Client: The target is a glycosyltransferase family 2 protein from a Poribacteria bacterium: MIPVDVLTVLGPGRTIREPVLSALKNQGDVALEHYVIKGPLRLPREGRFDAIVRARNRAKQLGTAHYAMFLDDDIVLPPRGIEKLVLALIFNPRYAAIGIDYQGLAQPSSWAVHVAMRAVLFIRPILERIHFRTEPGTCECLCCCEDIRRMGYCIDYLPGLRAEHLKWL

The starting design is a 63-residue minibinder: MRDLNRAIESPALVTEVARQLGLDPDDPRNRRRVSRGVLVSRDPNSMTVRFPEEGIEIEITRV

Co-folded model of the target and the binder:
């Protein structure tokens, strides 16, 4: 079984939905440790994205597995989804990370420029070199994708794999 | 007992908590961070640590 650390940043007052937890039990030949980072509360003069950035930078420090996955509290992975992402990284060494499309908006072309951090598997040695950040009006996901490309690595969605994004419930 | 809410005071507990968080227990920065935490709860398959100064809580579960 291949070790994978699953990292969930959970906003104040939220809980992880049961279908998300159930799906984690069916991820194939992977050994999962699930880290849930609850918080952070916004600091004085801090915007919404600043708190998320602090949480992701804290989360990436957790665990020792070579593969680390960010997984939000409302994403239901397909069966063997994490295993398929691990295999994709093994066979595509130019990739720093590979994500799962959950919106059904992934197109074969330009949409791969922006991979959301709601369901994305990283190679930890590269993740350790990334510092999550924002710019005015820009989410940490886009900034991360830009920084990965500046390092000379690729990031994309895995074709043919789809997760379910749970709506407001 | 699952609801401990204990300060992480002893060097041995700092080491054990750091290891479970996947932090290098020999790094003085990690030891300092962990020692500022509160061990909220612990059972065979999970552990929860609160870091009041950072305003976060970390829960680890073996799936």
């Amino acid at each position: 079984m291949i070790p994978v650390d699953v990292l969930t940043v959970l906003g104040p007052g939220r809980t992880i939905r049961e279908p998300v937890l159930s799906a984690l039990k069916n991820q194939g030949d992977v050994a999962l440790e699930h880290y849930v980072i609850k918080g952070p509360l916004r600091l004085p003069r801090e915007g919404r994205f600043d708190a998320i950035v602090r949480a992701r930078n804290r989360a990436k420090q957790l665990g020792t597995a070579h593969y680390a996955m960010f997984l939000d509290d409302d994403i239901v992975l397909p069966p063997r989804g994490i295993e398929k992402l691990v295999l994709a990284l093994i066979f595509n060494p130019r990739y720093a990370a590979i994500g799962i499309d959950y919106q059904g908006l992934a197109q074969p072309s330009s949409w791969a420029v922006h991979v959301a951090m709601r369901a994305v598997l990283f190679i930890r040695p590269i993740l350790e070199r990334i510092h999550f950040r924002t710019e005015p009006g820009t989410c940490e996901c886009l900034c991360c994708c830009e920084d990965i490309r500046r390092m000379g690595y690729c990031i994309d969605y895995l074709p043919g794999l789809r997760a379910e994004h749970l709506k407001w419930l | 007992m699952r609801d401990l809410n204990r300060a992480i005071e002893s060097p041995a507990l700092v080491t054990e908590v750091a290891r479970q968080l996947g932090l290098d227990p020999d790094d003085p920065r990690n030891r300092r961070r962990v020692s500022r935490g509160v061990l909220v709860s612990r059972d065979p398959n999970s552990m929860t640590v609160r870091f009041p100064e950072e305003g976060i809580e970390i829960e680890i579960t073996r799936v």

How does it sit?

Consultant: All structures and binding outcomes here are computed predictions, not measurements. The binder's fourth strand pairs with a target strand: binder residues 57, 59, 61 and 63 form backbone hydrogen bonds with target Lys38, Val36, His34 and Leu32. Binder Ile56, Ile58 and Ile60 add nonpolar packing, while Glu54, Glu59 and Arg62 form salt bridges with target Arg58, Lys38 and Glu33.

Client: What happens on changing the binder's glutamate 59 to proline?

Consultant: A large predicted loss, with no reliable placement of the binder. Proline lacks both the charge that pairs with target Lys38 and an amide hydrogen for bonding to target Val36, so it probably disrupts the strand pairing.

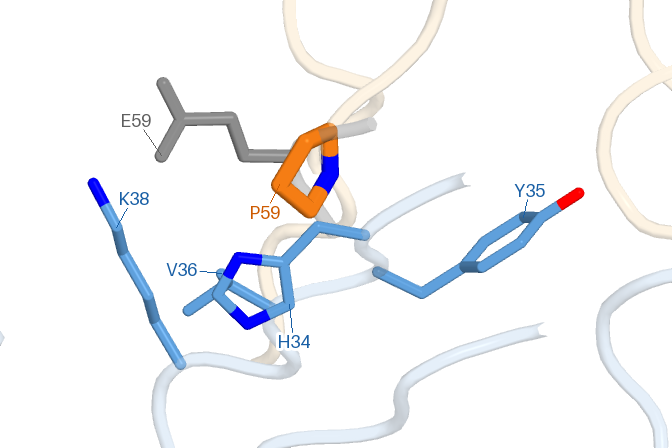
Glutamate 59 to proline, overlaid on the earlier pose near target Val36 and Lys38, with the old side chain gray, the new orange and target residues blue. The close-ups each come from a single predicted structure, whose polar contacts are dashed; the description keeps to bonds found in a majority of the models.

Client: And glycine 22 to serine?

Consultant: The calculation strongly disfavors it and finds no dependable pose. This loop glycine grazes target Tyr35, Gly63 and Thr64; a side chain may crowd them or strain the turn.

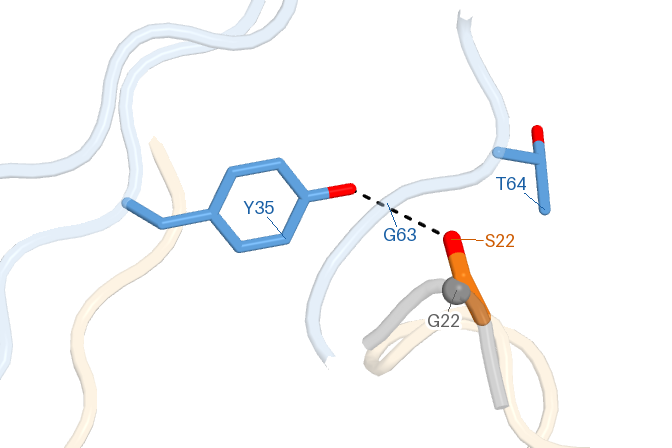
Glycine 22 to serine, beside target Tyr35, Gly63 and Thr64.

Client: What about glycine 22 to glutamine with glutamate 57 to glycine?

Consultant: This mutant is predicted to be very damaging, and its placement is uncertain. Besides altering the loop, it may loosen the strand opposite target Lys38, though the effects cannot be separated.

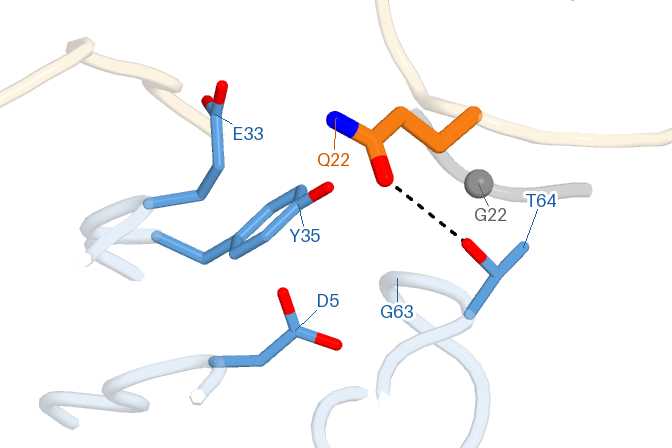
Glycine 22 to glutamine, near target Tyr35, Gly63 and Thr64.

Client: Glutamate 59 to valine, plus valine 63 to isoleucine?

Consultant: A predicted gain, making this the working design. Val59 gives up the salt bridge to target Lys38 but keeps the backbone bond to Val36, and its branched shape suits a strand. At the binder's tip, Ile63 trades contact with target Leu24 for His34. Either replacement could be responsible.

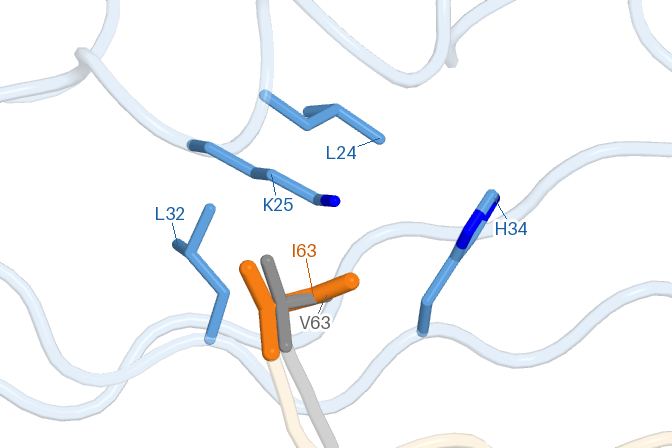
Valine 63 to isoleucine, among target Leu24, Lys25, Leu32 and His34.

Client: From there, glycine 22 to leucine and glutamate 57 to alanine?

Consultant: That is computed to be highly unfavorable, with no convincing pose. Alanine could still make the backbone bond to target Lys38, so I suspect the loop replacement, given the earlier serine result.

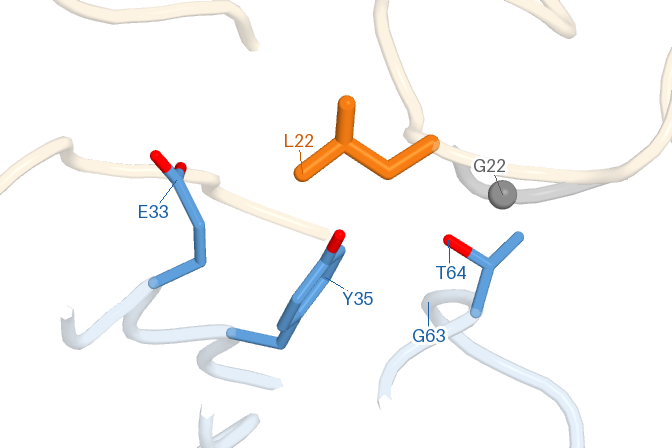
Glycine 22 to leucine, near target Glu33, Tyr35, Gly63 and Thr64.

Client: How does isoleucine 60 to glutamine fare?

Consultant: It is favored by the calculation and carried forward. Gln60 still rests against target Tyr35, and its amide adds a hydrogen bond to target Glu33, against which binder Arg62 now also packs. That apparently outweighs binder Leu21 losing contact with target Leu62.

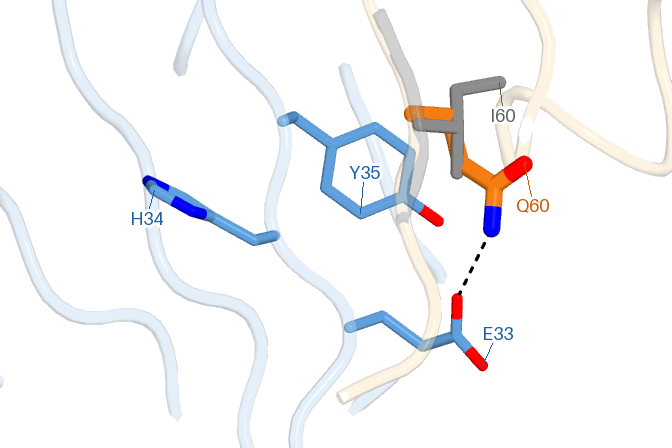
Isoleucine 60 to glutamine, beside target Glu33, His34 and Tyr35.

Client: Valine 34 to leucine, isoleucine 56 to tyrosine and isoleucine 63 to leucine?

Consultant: Together they are predicted to be advantageous, and all enter the working design. Tyr56 loses contact with target Pro40 but keeps Ile37 and Arg58, adding a hydrogen bond to that arginine. Leu63 reaches target Leu24 in place of Lys25, retaining Leu32 and His34. Binder position 34 makes no consistent target contact either way.

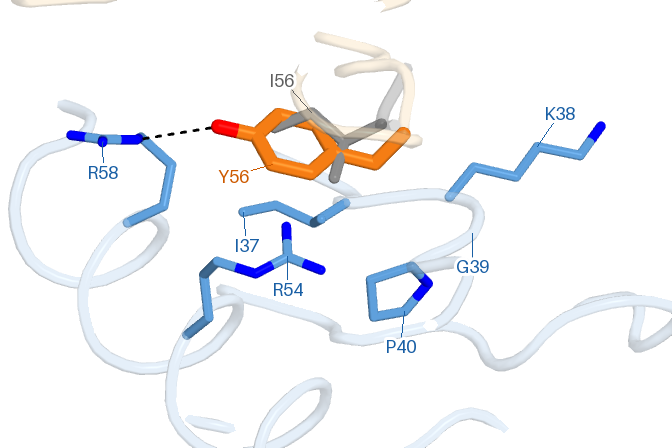
Isoleucine 56 to tyrosine, near target Ile37, Pro40 and Arg58.

Client: Tyrosine 56 to leucine, glutamine 60 to valine and threonine 61 to isoleucine?

Consultant: The predicted loss is large. Ile61 preserves the backbone bond to target His34, but Leu56 and Val60 cannot make the side-chain hydrogen bonds to target Arg58 and Glu33. Packing alone seems a poor substitute.

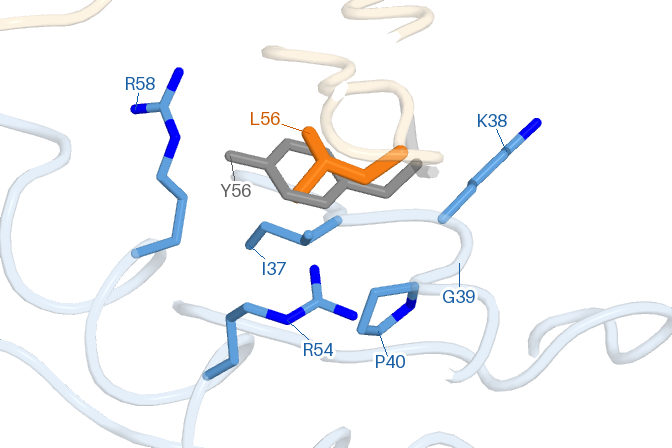
Tyrosine 56 to leucine, near target Ile37 and Arg58.

Client: Leucine 21 to methionine, valine 59 to tyrosine and glutamine 60 to histidine?

Consultant: These are strongly disfavored by the calculation. Met21 loses leucine's packing against target Tyr35. Yet His60 still hydrogen-bonds to target Glu33, with less packing there, and Tyr59 adds contact with target Val36, so the contacts explain this only partly.

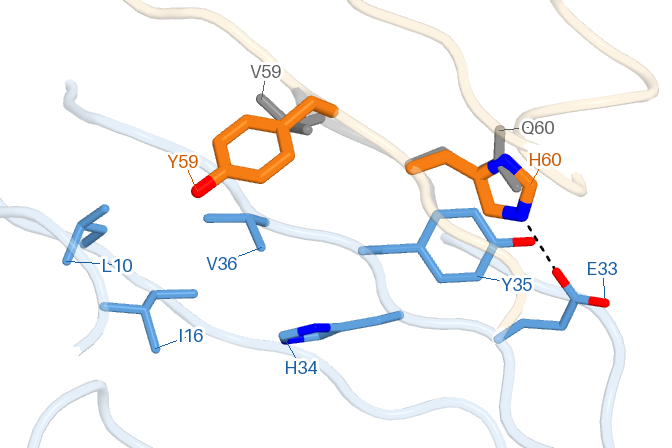
Valine 59 to tyrosine and glutamine 60 to histidine, along target Glu33 through Val36.

Client: Glutamine 20 to tyrosine with glutamate 54 to arginine?

Consultant: The pair is predicted to be severely damaging. Position 20 only brushes target Tyr35 in either form. The new arginine loses glutamate's backbone hydrogen bond to target Arg54 and brings positive charge near target Arg58, suggesting repulsion.

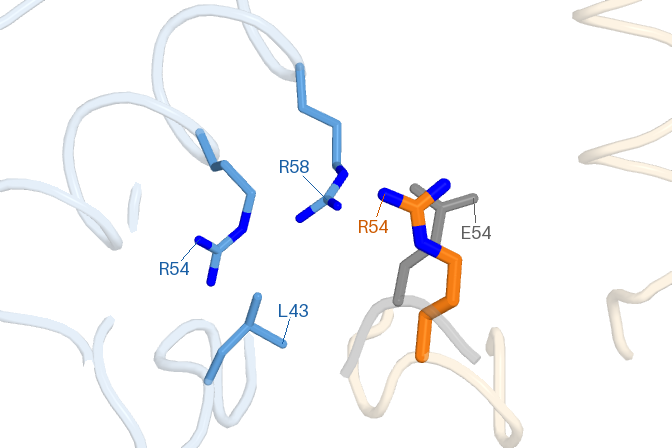
Glutamate 54 to arginine, near target Leu43, Arg54 and Arg58.

Client: What of glutamine 60 to arginine and arginine 62 to tyrosine?

Consultant: They are computed to be very unfavorable. Arg60 takes over the salt bridge to target Glu33, but Tyr62 scarcely reaches that residue, and binder Leu63 loses its backbone bond to target Leu32. The end of the strand may be loosening.

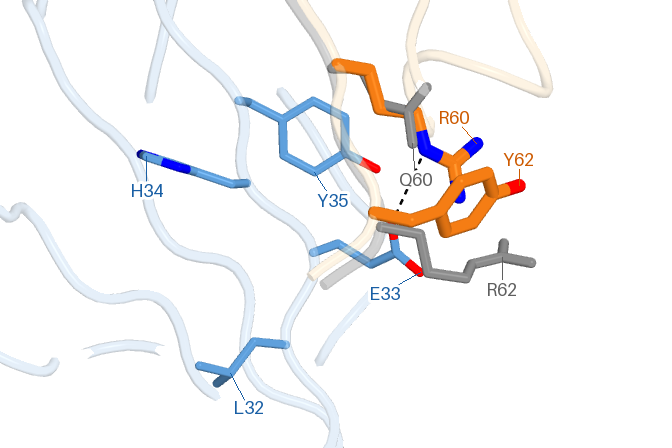
Glutamine 60 to arginine and arginine 62 to tyrosine, along target Leu32 through Tyr35.

Client: Valine 59 to alanine alone?

Consultant: A predicted loss. The backbone bond to target Val36 survives, but those from binder Glu54 and Gly55 to target Arg54 and Leu41 disappear. Alanine's weaker preference for strands may let this segment relax.

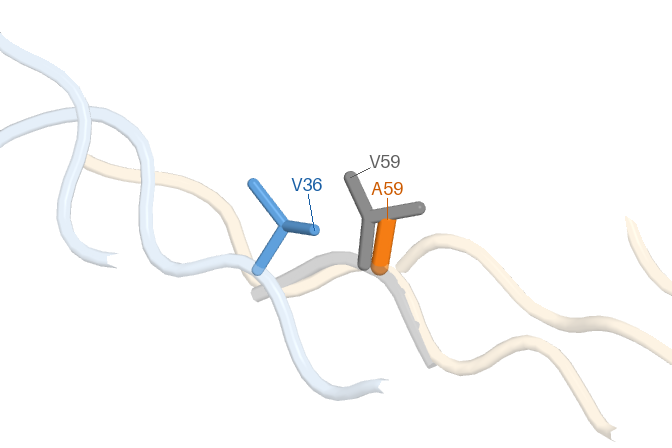
Valine 59 to alanine, opposite target Val36.

Client: Glycine 55 to alanine, tyrosine 56 to phenylalanine and glutamate 57 to lysine?

Consultant: The calculation heavily disfavors this mutant. The binder shifts, and these positions lose their hold on target Leu41, Ile37, Arg58 and Lys38. An added methyl, a missing hydroxyl or a reversed charge could each contribute.

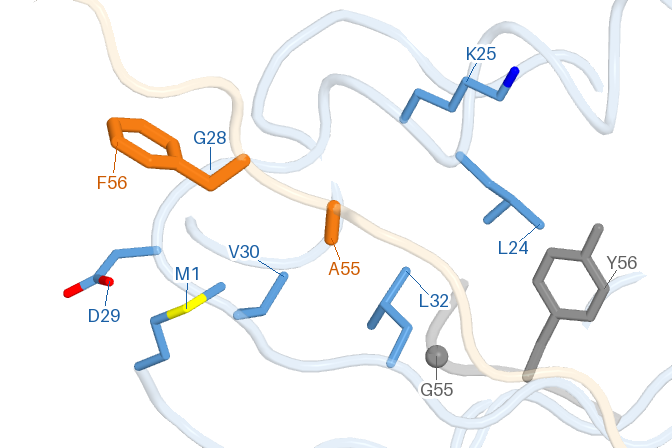
Tyrosine 56 to phenylalanine and glycine 55 to alanine, with the old binder overlaid on the new pose near target Leu24, Lys25 and Leu32.

Client: Glutamate 53 to tyrosine and leucine 63 to serine?

Consultant: That brings a large predicted loss. Position 53 has little target contact to lose. Ser63 hydrogen-bonds to the backbone of target Leu32 but gives up packing against Leu24 and His34, a patch that probably needs a larger, nonpolar partner.

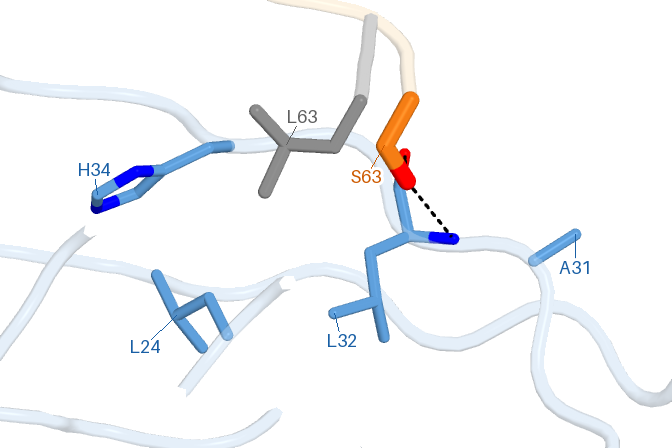
Leucine 63 to serine, among target Leu24, Leu32 and His34.

Client: How about valine 59 to leucine?

Consultant: It is computed to be unfavorable. As with alanine, the bond to target Val36 stays while those to target Arg54 and Leu41 go. Valine's branching next to the backbone may matter more than hydrophobicity.

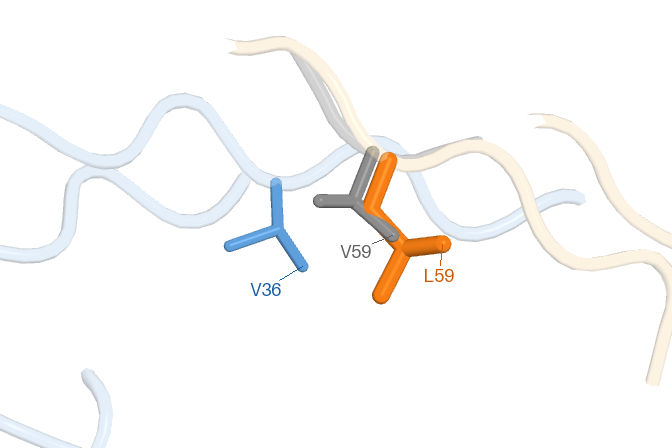
Valine 59 to leucine, opposite target Val36.

Client: And isoleucine 58 to asparagine?

Consultant: It is predicted to be highly damaging, leaving no trustworthy pose. Ile58 nestles against target Ile37 and Leu62, where a polar amide would probably shed water without finding hydrogen-bond partners.

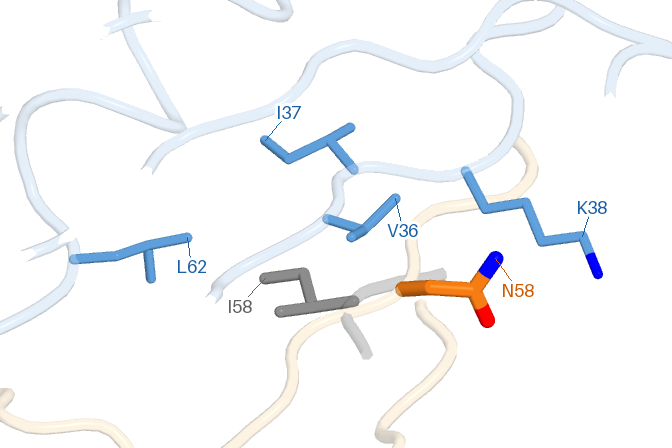
Isoleucine 58 to asparagine, overlaid on the earlier pose near target Ile37 and Leu62.

Client: Valine 59 to threonine with glutamine 60 to glycine?

Consultant: This is sharply disfavored by the calculation. Thr59 keeps the branching and the bond to target Val36. Gly60 is the likelier cause, since it loses the hydrogen bond to target Glu33 and most contact with Tyr35.

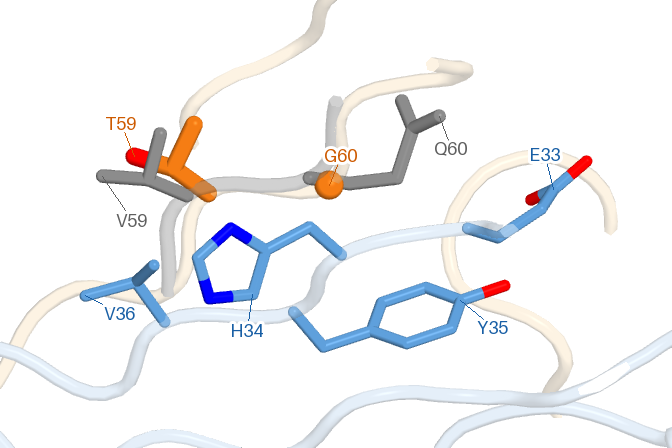
Valine 59 to threonine and glutamine 60 to glycine, along target Glu33 through Val36.

Client: What if we return tyrosine 56 to isoleucine?

Consultant: A predicted loss. Ile56 lies against target Pro40 instead of Ile37 and Arg58, and the hydrogen bond to that arginine goes, as do backbone bonds from binder Glu54 and Gly55. A salt bridge gained between binder Glu57 and target Lys38 apparently cannot compensate. This single replacement supports a contribution from tyrosine itself.

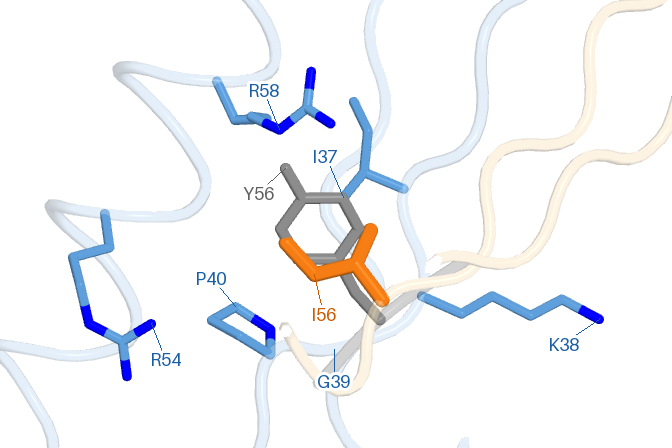
Tyrosine 56 to isoleucine, near target Ile37, Pro40 and Arg58.

Client: Glycine 22 to serine, glutamate 54 to tryptophan and leucine 63 to methionine?

Consultant: The combination is computed to be strongly unfavorable, with no reliable placement. Ser22 is already very damaging alone in the starting design's predictions, so this says little about tryptophan near target Arg54 or methionine near target Leu24.

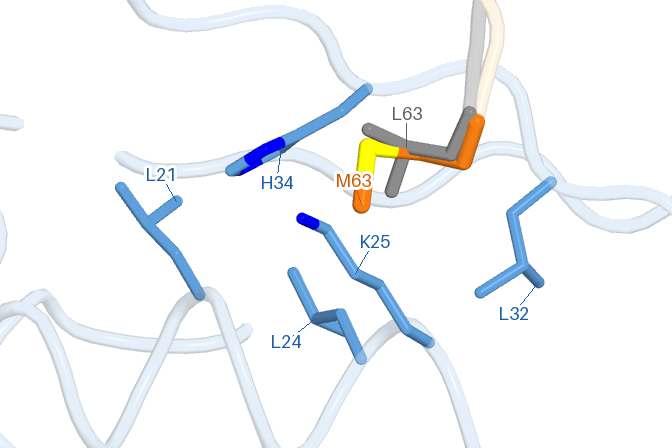
Leucine 63 to methionine, among target Leu24, Leu32 and His34.

Client: Which design comes out best overall?

Consultant: The working design carrying Leu34, Tyr56, Val59, Gln60 and Leu63. It shows a large predicted gain over the start, with a confidently modelled interface: MRDLNRAIESPALVTEVARQLGLDPDDPRNRRRLSRGVLVSRDPNSMTVRFPEEGYEIVQTRL

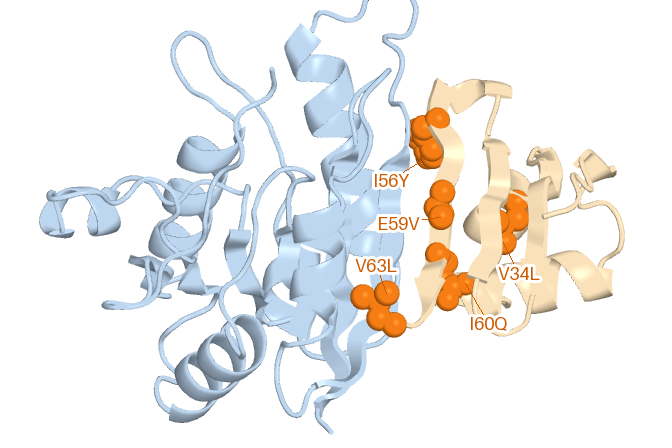
The final complex, with the target pale blue, the binder pale orange and side chains that differ from the start as orange spheres.

Client: So what does this target want from a binder?

Consultant: The predictions favor a strand paired along target Leu32 through Lys38, with side chains matched to their neighbors. The nonpolar anchors are binder Ile58, against target Ile37 and Leu62, and binder Leu63, against target Leu24, Leu32 and His34. Beside target charges, they favor residues that both pack and make polar bonds: Tyr56 for target Arg58, and Gln60 and Arg62 for target Glu33. Valine at binder position 59 and glycine at 22 seem to serve the backbone's shape.

The calculation disfavors proline at 59, a side chain at 22 and a polar residue at 58. Positive charge at 54 and a small polar residue at 63 also look worth avoiding, although that evidence comes only from combined replacements.